Interviewer: A helical methionine sits amid the site on our target, a bacterial HPr domain-containing protein, with several nanobody side chains gathered around it. The target sequence is: MGAVSKDVTIVNKRGLHARASAKFVGTVAEMDGCRVTVTKDGTCAGGGSILGLMMLGAAKGDTVTLSCEGEAQEARLAELVELVETGFGEE

The starting nanobody, numbered sequentially along its chain, is: QLQLVESGGGLVQAGGSMRLSCAASGSISGDVKGWHRQAPGKQRELVAAILGSAIEYDDSVKGRFTISRDNTKNTVYLQMNSLKVEDTAVYYCARFVLEYDEMDLYWGQGTQVTVSS

Computed backbone of the complex, before any changes:
């Protein structure tokens, strides 16, 4: 089964900064058996890499592509999409 | 106005070693510093990143590559050992400035690393 992916727009004021990246990574850490990546403008970072996610430079209004491949990939993608779309719990 | 200049790339046989350097025109203290690579037909991907004492590596290079920095020389290094043909790529130095709400990401020009079998 191939990877599933979805484009999502960053909505929180500070974008994919340190705290948001850490929250994303913490969520991915519970997704054993699934490879998660985040891509922006031709640059790809692993979903478990705080520094890599920060270095995407994804700001409010930017679109990133979330990708999941593996165990429970559709449900896990949906969870990550919701996390991003709700602004990582930030305003 | 920050500039990043990579050096050290070139041709190497599989199993060999190579050291990349990235000189910055200003202080790199406090920034996330990293190396990315882009192989033909692929997206640019993080290889290694460093912020203070925190270091992260892509799984494909763990145990073979080492990132380091010298803040007094404003230089970031990538030591690449046990090179594989799959490591062939253009390697880019990057830094992400953590201050302010701006997304200040800076890229070098890239340096080609070619690993021959």
């Amino acid at each position: 089964m191939g990877a599933v992916s979805k484009d999502v727009t960053i909505v929180n004021k500070r974008g994919l900064h340190a705290r948001a990246s850490a929250k994303f990574v913490g969520t991915v850490a519970e997704m054993d058996g699934c490879r998660v990546t985040v891509t922006k403008d031709g640059t790809c970072a692993g979903g478990g890499s705080i520094l890599g996610l920060m270095m995407l430079g994804a700001a409010k209004g930017d679109t990133v592509t979330l990708s999941c491949e593996g165990e429970a990939q559709e449900a896990r993608l949906a969870e990550l999409v919701e996390l991003v779309e709700t602004g990582f719990g930030e305003e | 106005q920050l500039q990043l200049v990579e050096s050290g790339g070139g041709l190497v046989q599989a199993g060999g070693s190579m050291r990349l350097s990235c000189a910055a025109s200003g202080s790199i203290s406090g920034d996330v510093k990293g190396w990315h690579r882009q192989a033909p037909g692929k997206q640019r991907e993080l290889v290694a990143a460093i912020l203070g004492s925190a270091i992260e590596y892509d799984d494909s290079v763990k145990g073979r590559f080492t990132i380091s920095r010298d803040n007094t020389k404003n230089t970031v290094y990538l030591q690449m050992n046990s090179l594989k043909v799959e490591d062939t790529a253009v390697y880019y130095c990057a830094r992400f400035v953590l201050e302010y709400d701006e997304m200040d990401l800076y890229w070098g020009q890239g340096t080609q690393v070619t690993v021959s079998s």

Designer: The structures are computed rather than measured, as is every verdict on whether binding rises, falls or holds. Each mutation is made on the best design so far, the template.

Interviewer: Binder A94, in CDR3, grazes that methionine, target M55. Would A94→W bind better or worse than the template?

Designer: Far worse, by prediction. No reliable complex emerges, possibly because the indole ring has no room.

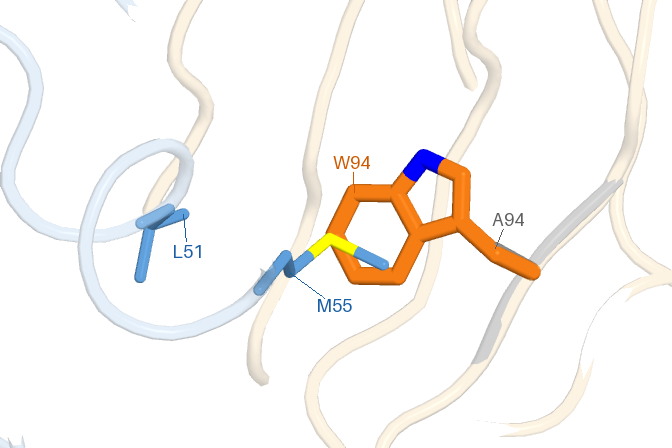
A94→W laid onto the earlier pose, with the old side chain gray, the new one orange, and target L51 and M55 blue. Each close-up shows one of several predicted models, with close polar atoms joined by dashes; the text counts only contacts that most of the models share.

Interviewer: Is A94→V, at the same light contact, predicted to strengthen or weaken binding?

Designer: To weaken it. The docking is uncertain, but even a small branched side chain may crowd this spot.

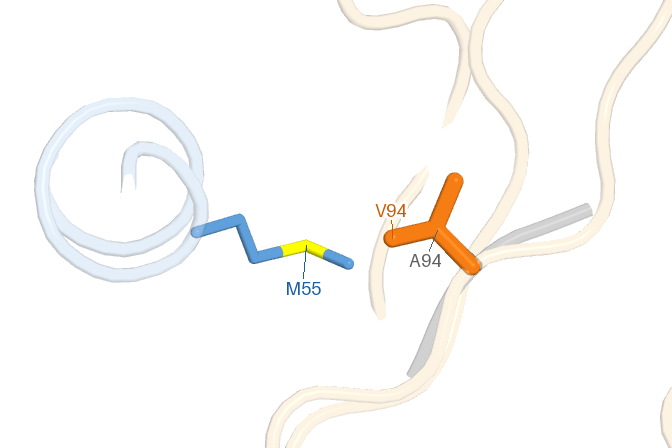
A94→V beside target M55.

Interviewer: Binder L105, in CDR3, rests against target M55. Could L105→F boost binding?

Designer: No, predicted binding falls, and the binder's placement becomes unclear. A rigid ring may fit the methionine less well than leucine does.

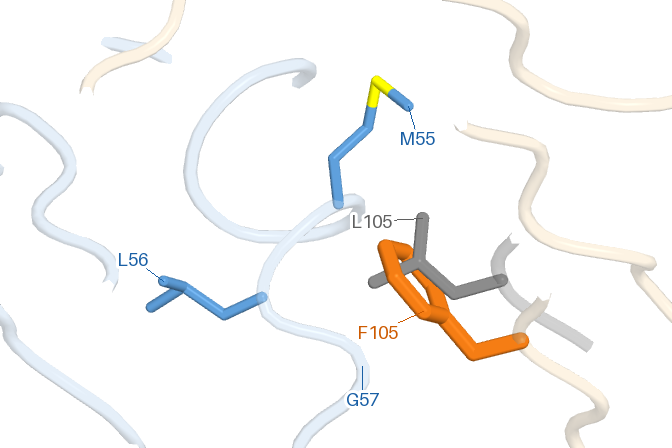
L105→F with target M55, L56 and G57.

Interviewer: Binder K33, in CDR1, only brushes target M55. True or false: K33→M would favor binding.

Designer: True in the prediction, so it enters the template. The contact stays marginal and doesn't explain the gain, though shedding a charge near a nonpolar patch might help.

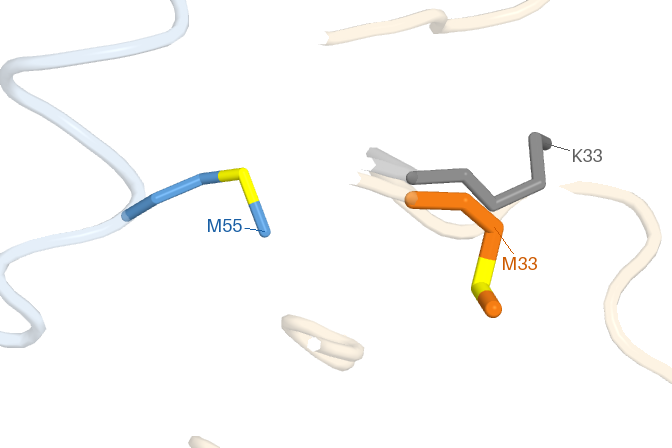
K33→M near target M55.

Interviewer: Binder L51, in CDR2, leans on the target's own L51. Would L51→Y bind better or worse?

Designer: Neither; predicted binding is about the same, and the template stands. Tyrosine meets the same target leucine, so its ring apparently adds little.

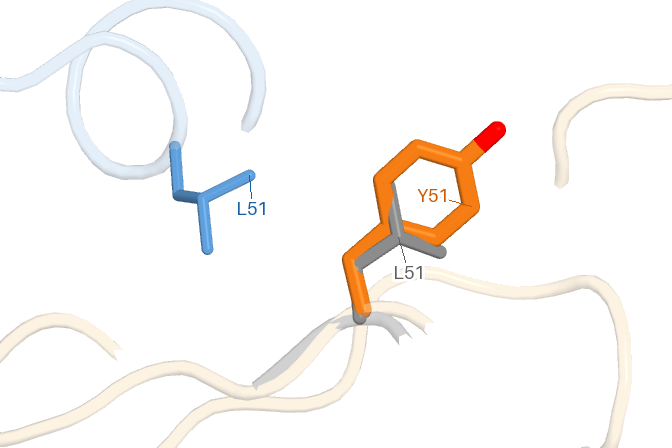
Binder L51→Y against target L51.

Interviewer: Binder G34, in CDR1, skims target M55, while binder L51 meets the target leucine. Does G34→L + L51→P strengthen or weaken binding?

Designer: It is predicted to weaken it greatly, leaving no dependable docking. Leucine could crowd the interface or proline could distort the backbone; this round can't separate them.

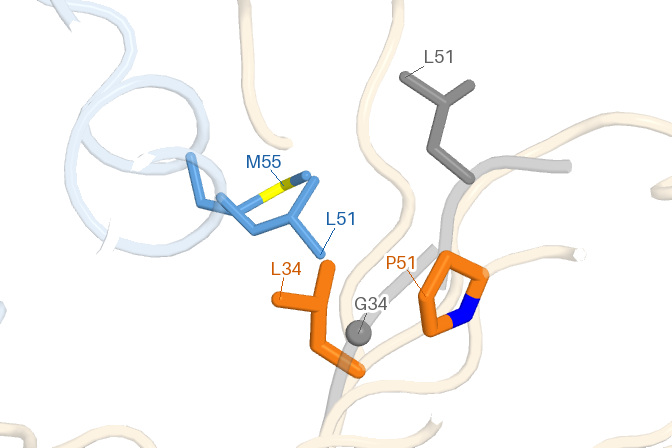
Binder G34→L + L51→P with target L51 and M55.

Interviewer: Binder V32, in CDR1, sits against target L51 and M55. Could V32→F boost binding?

Designer: No, it is expected to reduce it. Phenylalanine keeps both partners and adds target M54, so the contacts alone don't explain the loss. The ring may fit only with strain.

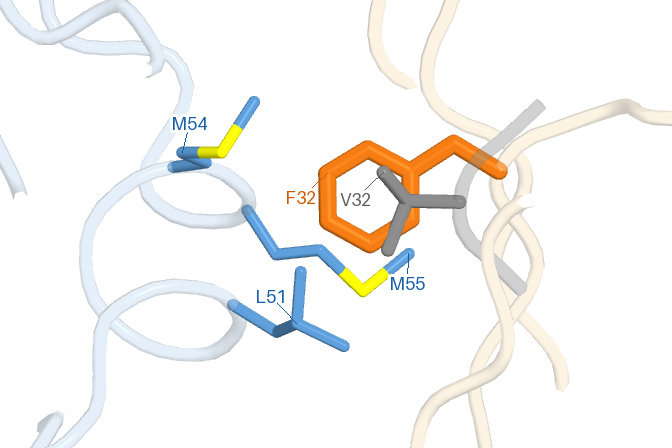
V32→F with target L51, M54 and M55.

Interviewer: Binder R95, in CDR3, has only glancing contact with target M55. True or false: R95→L would favor binding.

Designer: False; computed binding is essentially unaffected, and arginine stays. Leucine is just as peripheral, which probably accounts for the tolerance.

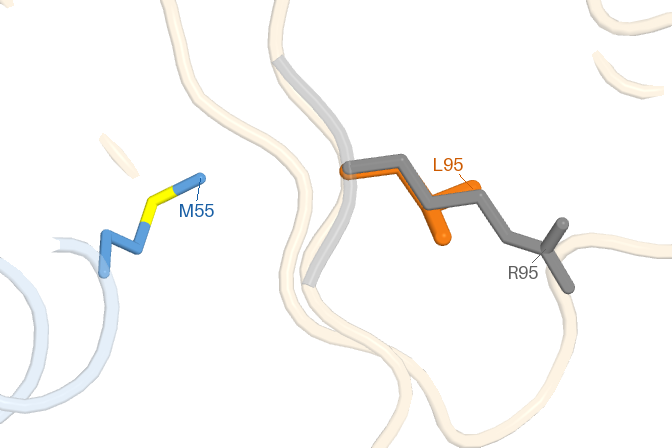
R95→L near target M55.

Interviewer: Binder E102, also in CDR3, has no lasting contact with the target. Would E102→V bind better or worse?

Designer: About the same, as modelled, so it isn't kept. Valine finds no partner either, suggesting this position lies outside the interface.

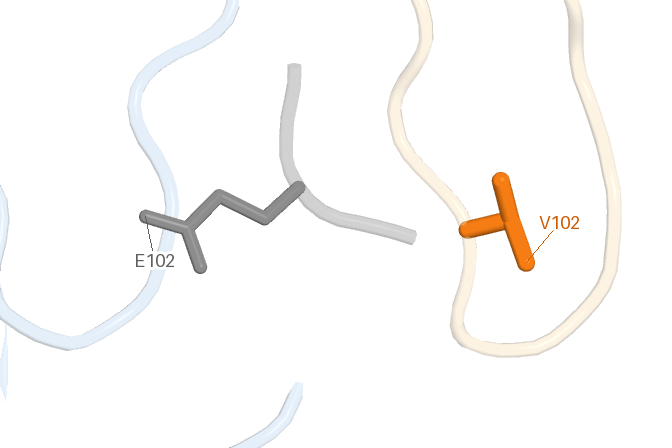
E102→V, with the old binder laid onto the new pose and no target residue near enough to draw.

Interviewer: Binder E56, in CDR2, lies against target S49 and L51, hydrogen bonding to S49 and the backbone of I50 and L51. Does E56→K strengthen or weaken binding?

Designer: The prediction is a severe weakening, with no trustworthy complex. Those target residues begin a helix, where exposed backbone NH groups welcome a carboxylate. Lysine presumably fails because it cannot accept their hydrogen bonds.

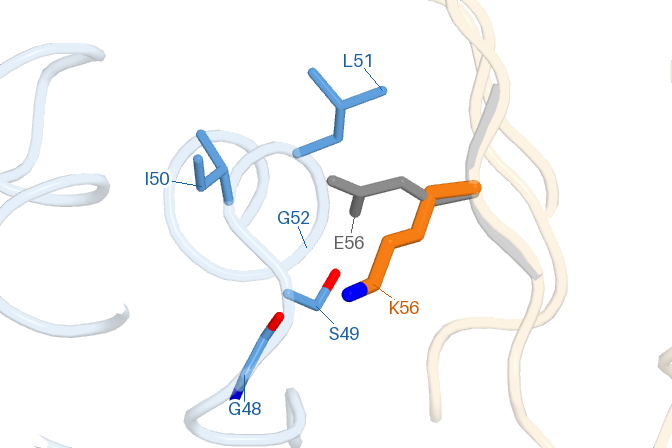
E56→K laid onto the earlier pose, with target G48, S49, I50, L51 and G52.

Interviewer: Binder M33 grazes target M55, and binder L105 presses on it. Could M33→V + L105→F boost binding?

Designer: No, predicted binding drops steeply and the docking is unresolved. L105→F already hurts alone on an earlier template; replacing M33 may add to the cost.

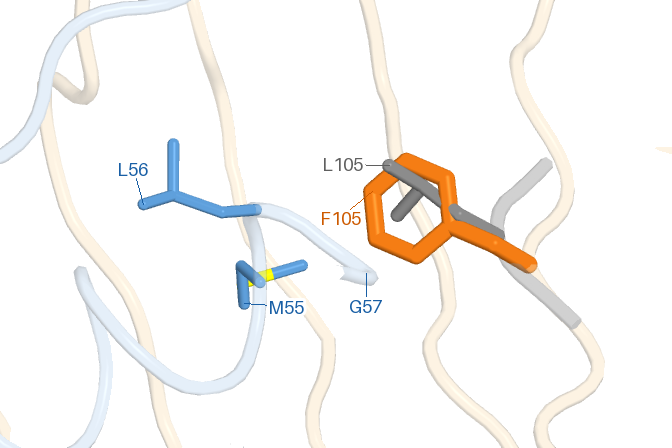
The L105→F mutation of the pair, with target M55, L56 and G57.

Interviewer: Binder L51 contacts target L51, while binder Y100, in CDR3, has no steady partner. True or false: L51→W + Y100→E would favor binding.

Designer: True, as computed, and both join the template. Tryptophan spans target A18, L51 and M54, although binder V32 loses touch with target L51. Binder E100 makes no stable contact. Broader nonpolar coverage is a plausible reason, but neither mutation is tested alone, so neither can take the credit.

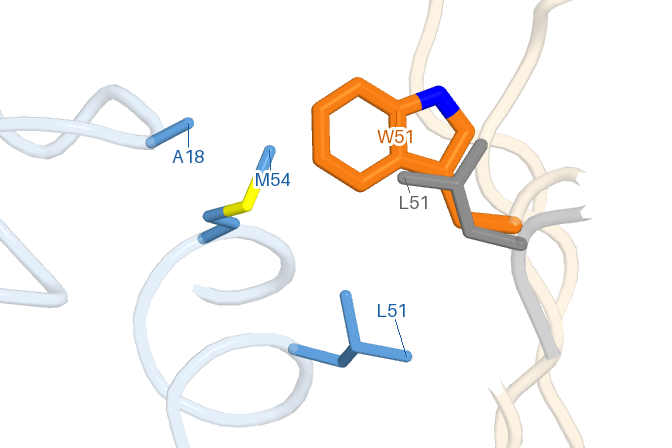
Binder L51→W with target A18, L51 and M54.

Interviewer: Back to binder G34, which just reaches target M55. Would G34→A bind better or worse?

Designer: Worse, by prediction, although alanine makes fuller contact with M55. Even a methyl group may intrude on space the methionine needs, which would also fit the loss with the pair containing G34→L.

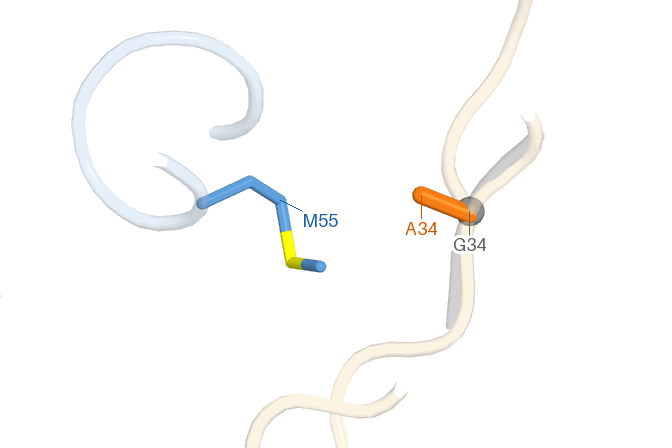
G34→A beside target M55.

Interviewer: Binder E56 hydrogen bonds to target S49 and the neighboring backbone. Does E56→R strengthen or weaken binding?

Designer: It is predicted to weaken it sharply, and no credible arrangement appears. Like lysine, arginine probably brings donors and positive charge where acceptors are needed.

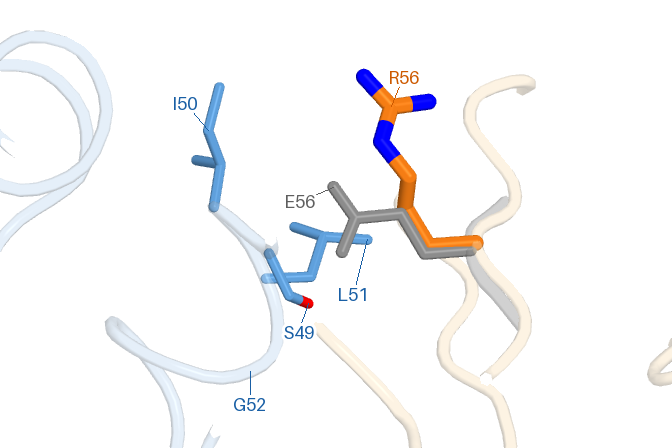
E56→R with target S49, I50, L51 and G52.

Interviewer: Binder L105 lies against target M55. Could L105→D boost binding?

Designer: No, expected binding is far lower, and the binder can't be placed reliably. Aspartate likely swaps a nonpolar contact for a charge that is costly to bury.

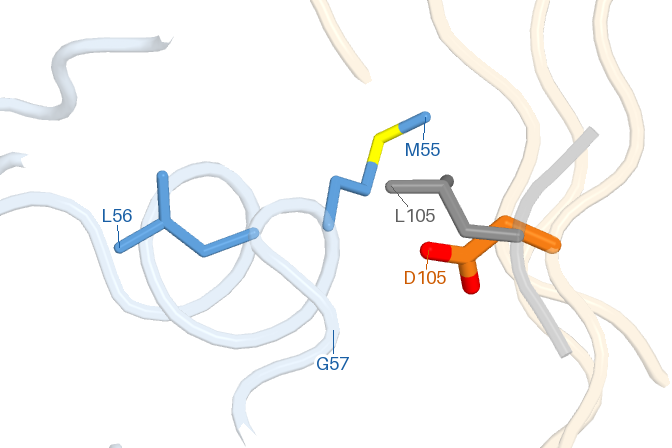
L105→D with target M55, L56 and G57.

Interviewer: Binder A94 still lightly touches target M55. True or false: A94→E would favor binding.

Designer: False; it is predicted to disfavor it. Glutamate settles against M55, binder L105 trades M55 for target G57, and binder M103 gains target G15. Displacing that leucine may be costly, and every larger residue tried at 94 loses, suggesting limited room.

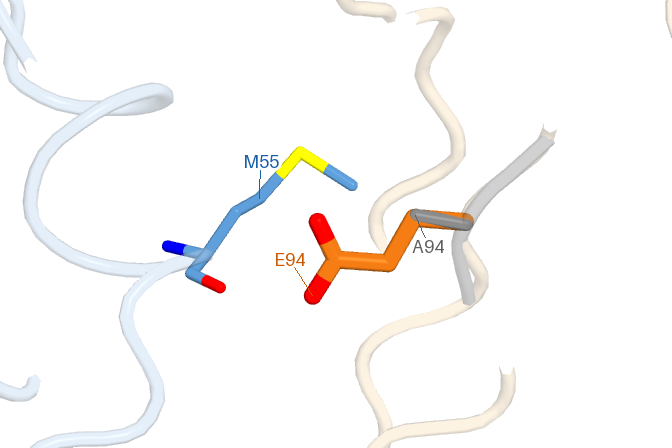
A94→E beside target M55.

Interviewer: Binder E56 bonds with target S49 and the backbone of I50 and L51. Would E56→N bind better or worse?

Designer: Far worse, as modelled. Asparagine keeps the bonds to target S49 and L51 but loses the one to I50, while binder V32 regains target L51. Polarity alone seems insufficient; glutamate's reach, charge or both probably matter.

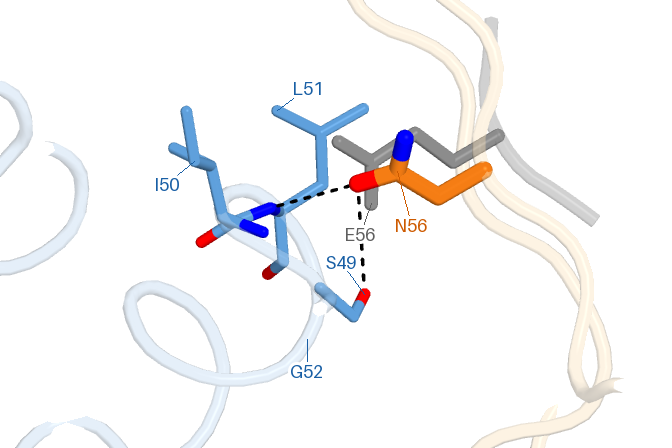
E56→N with target S49, I50, L51 and G52.

Interviewer: Binder F96, in CDR3, rests on target M54 and M55. Does F96→L strengthen or weaken binding?

Designer: It is predicted to strengthen it, and it is kept. Leucine holds both methionines. Nearby, binder D101 gains salt bridges with target K13 and R14, while binder M103 leaves target A59. The smaller side chain may let the loop settle more favorably.

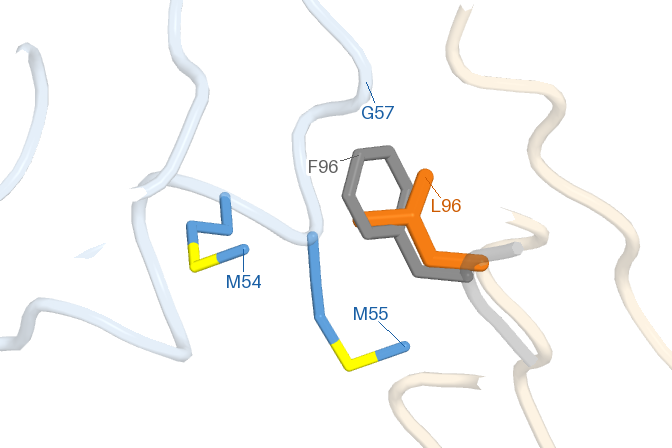
F96→L with target M54, M55 and G57.

Interviewer: Which design ranks highest overall?

Designer: The one carrying K33→M + L51→W + F96→L + Y100→E. It is predicted to bind far better than the start, with a confidently modelled interface. Its sequence is: QLQLVESGGGLVQAGGSMRLSCAASGSISGDVMGWHRQAPGKQRELVAAIWGSAIEYDDSVKGRFTISRDNTKNTVYLQMNSLKVEDTAVYYCARLVLEEDEMDLYWGQGTQVTVSS

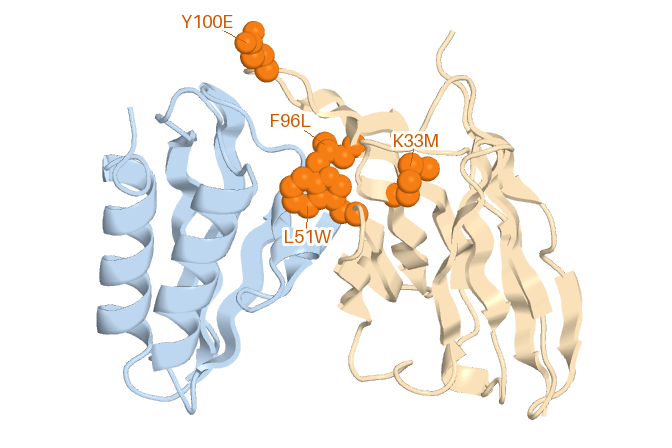
The whole final complex, target pale blue and binder pale orange, with side chains that differ from the start as orange spheres.

Interviewer: What does this target want from a binder?

Designer: The predictions favor a fitted nonpolar surface over target L51, M54 and M55. Binder V32, H36, L96 and L105 surround M55, while binder A49, W51 and L98 cover the rest. They prefer methionine to lysine at binder position 33, and support W51 only in combination with E100.

They also favor polar anchors around that patch, especially binder E56 at the start of the target helix. Binder D101 pairs with target K13 and R14, and framework R44 makes backbone hydrogen bonds with target G42 and C44, though neither binder position is varied.

By these predictions, avoid positive or shorter neutral residues at binder position 56, added bulk at 34 and 94, aspartate at 105, and phenylalanine at 32, 96 or 105. Around the methionines, fit appears to count for more than size.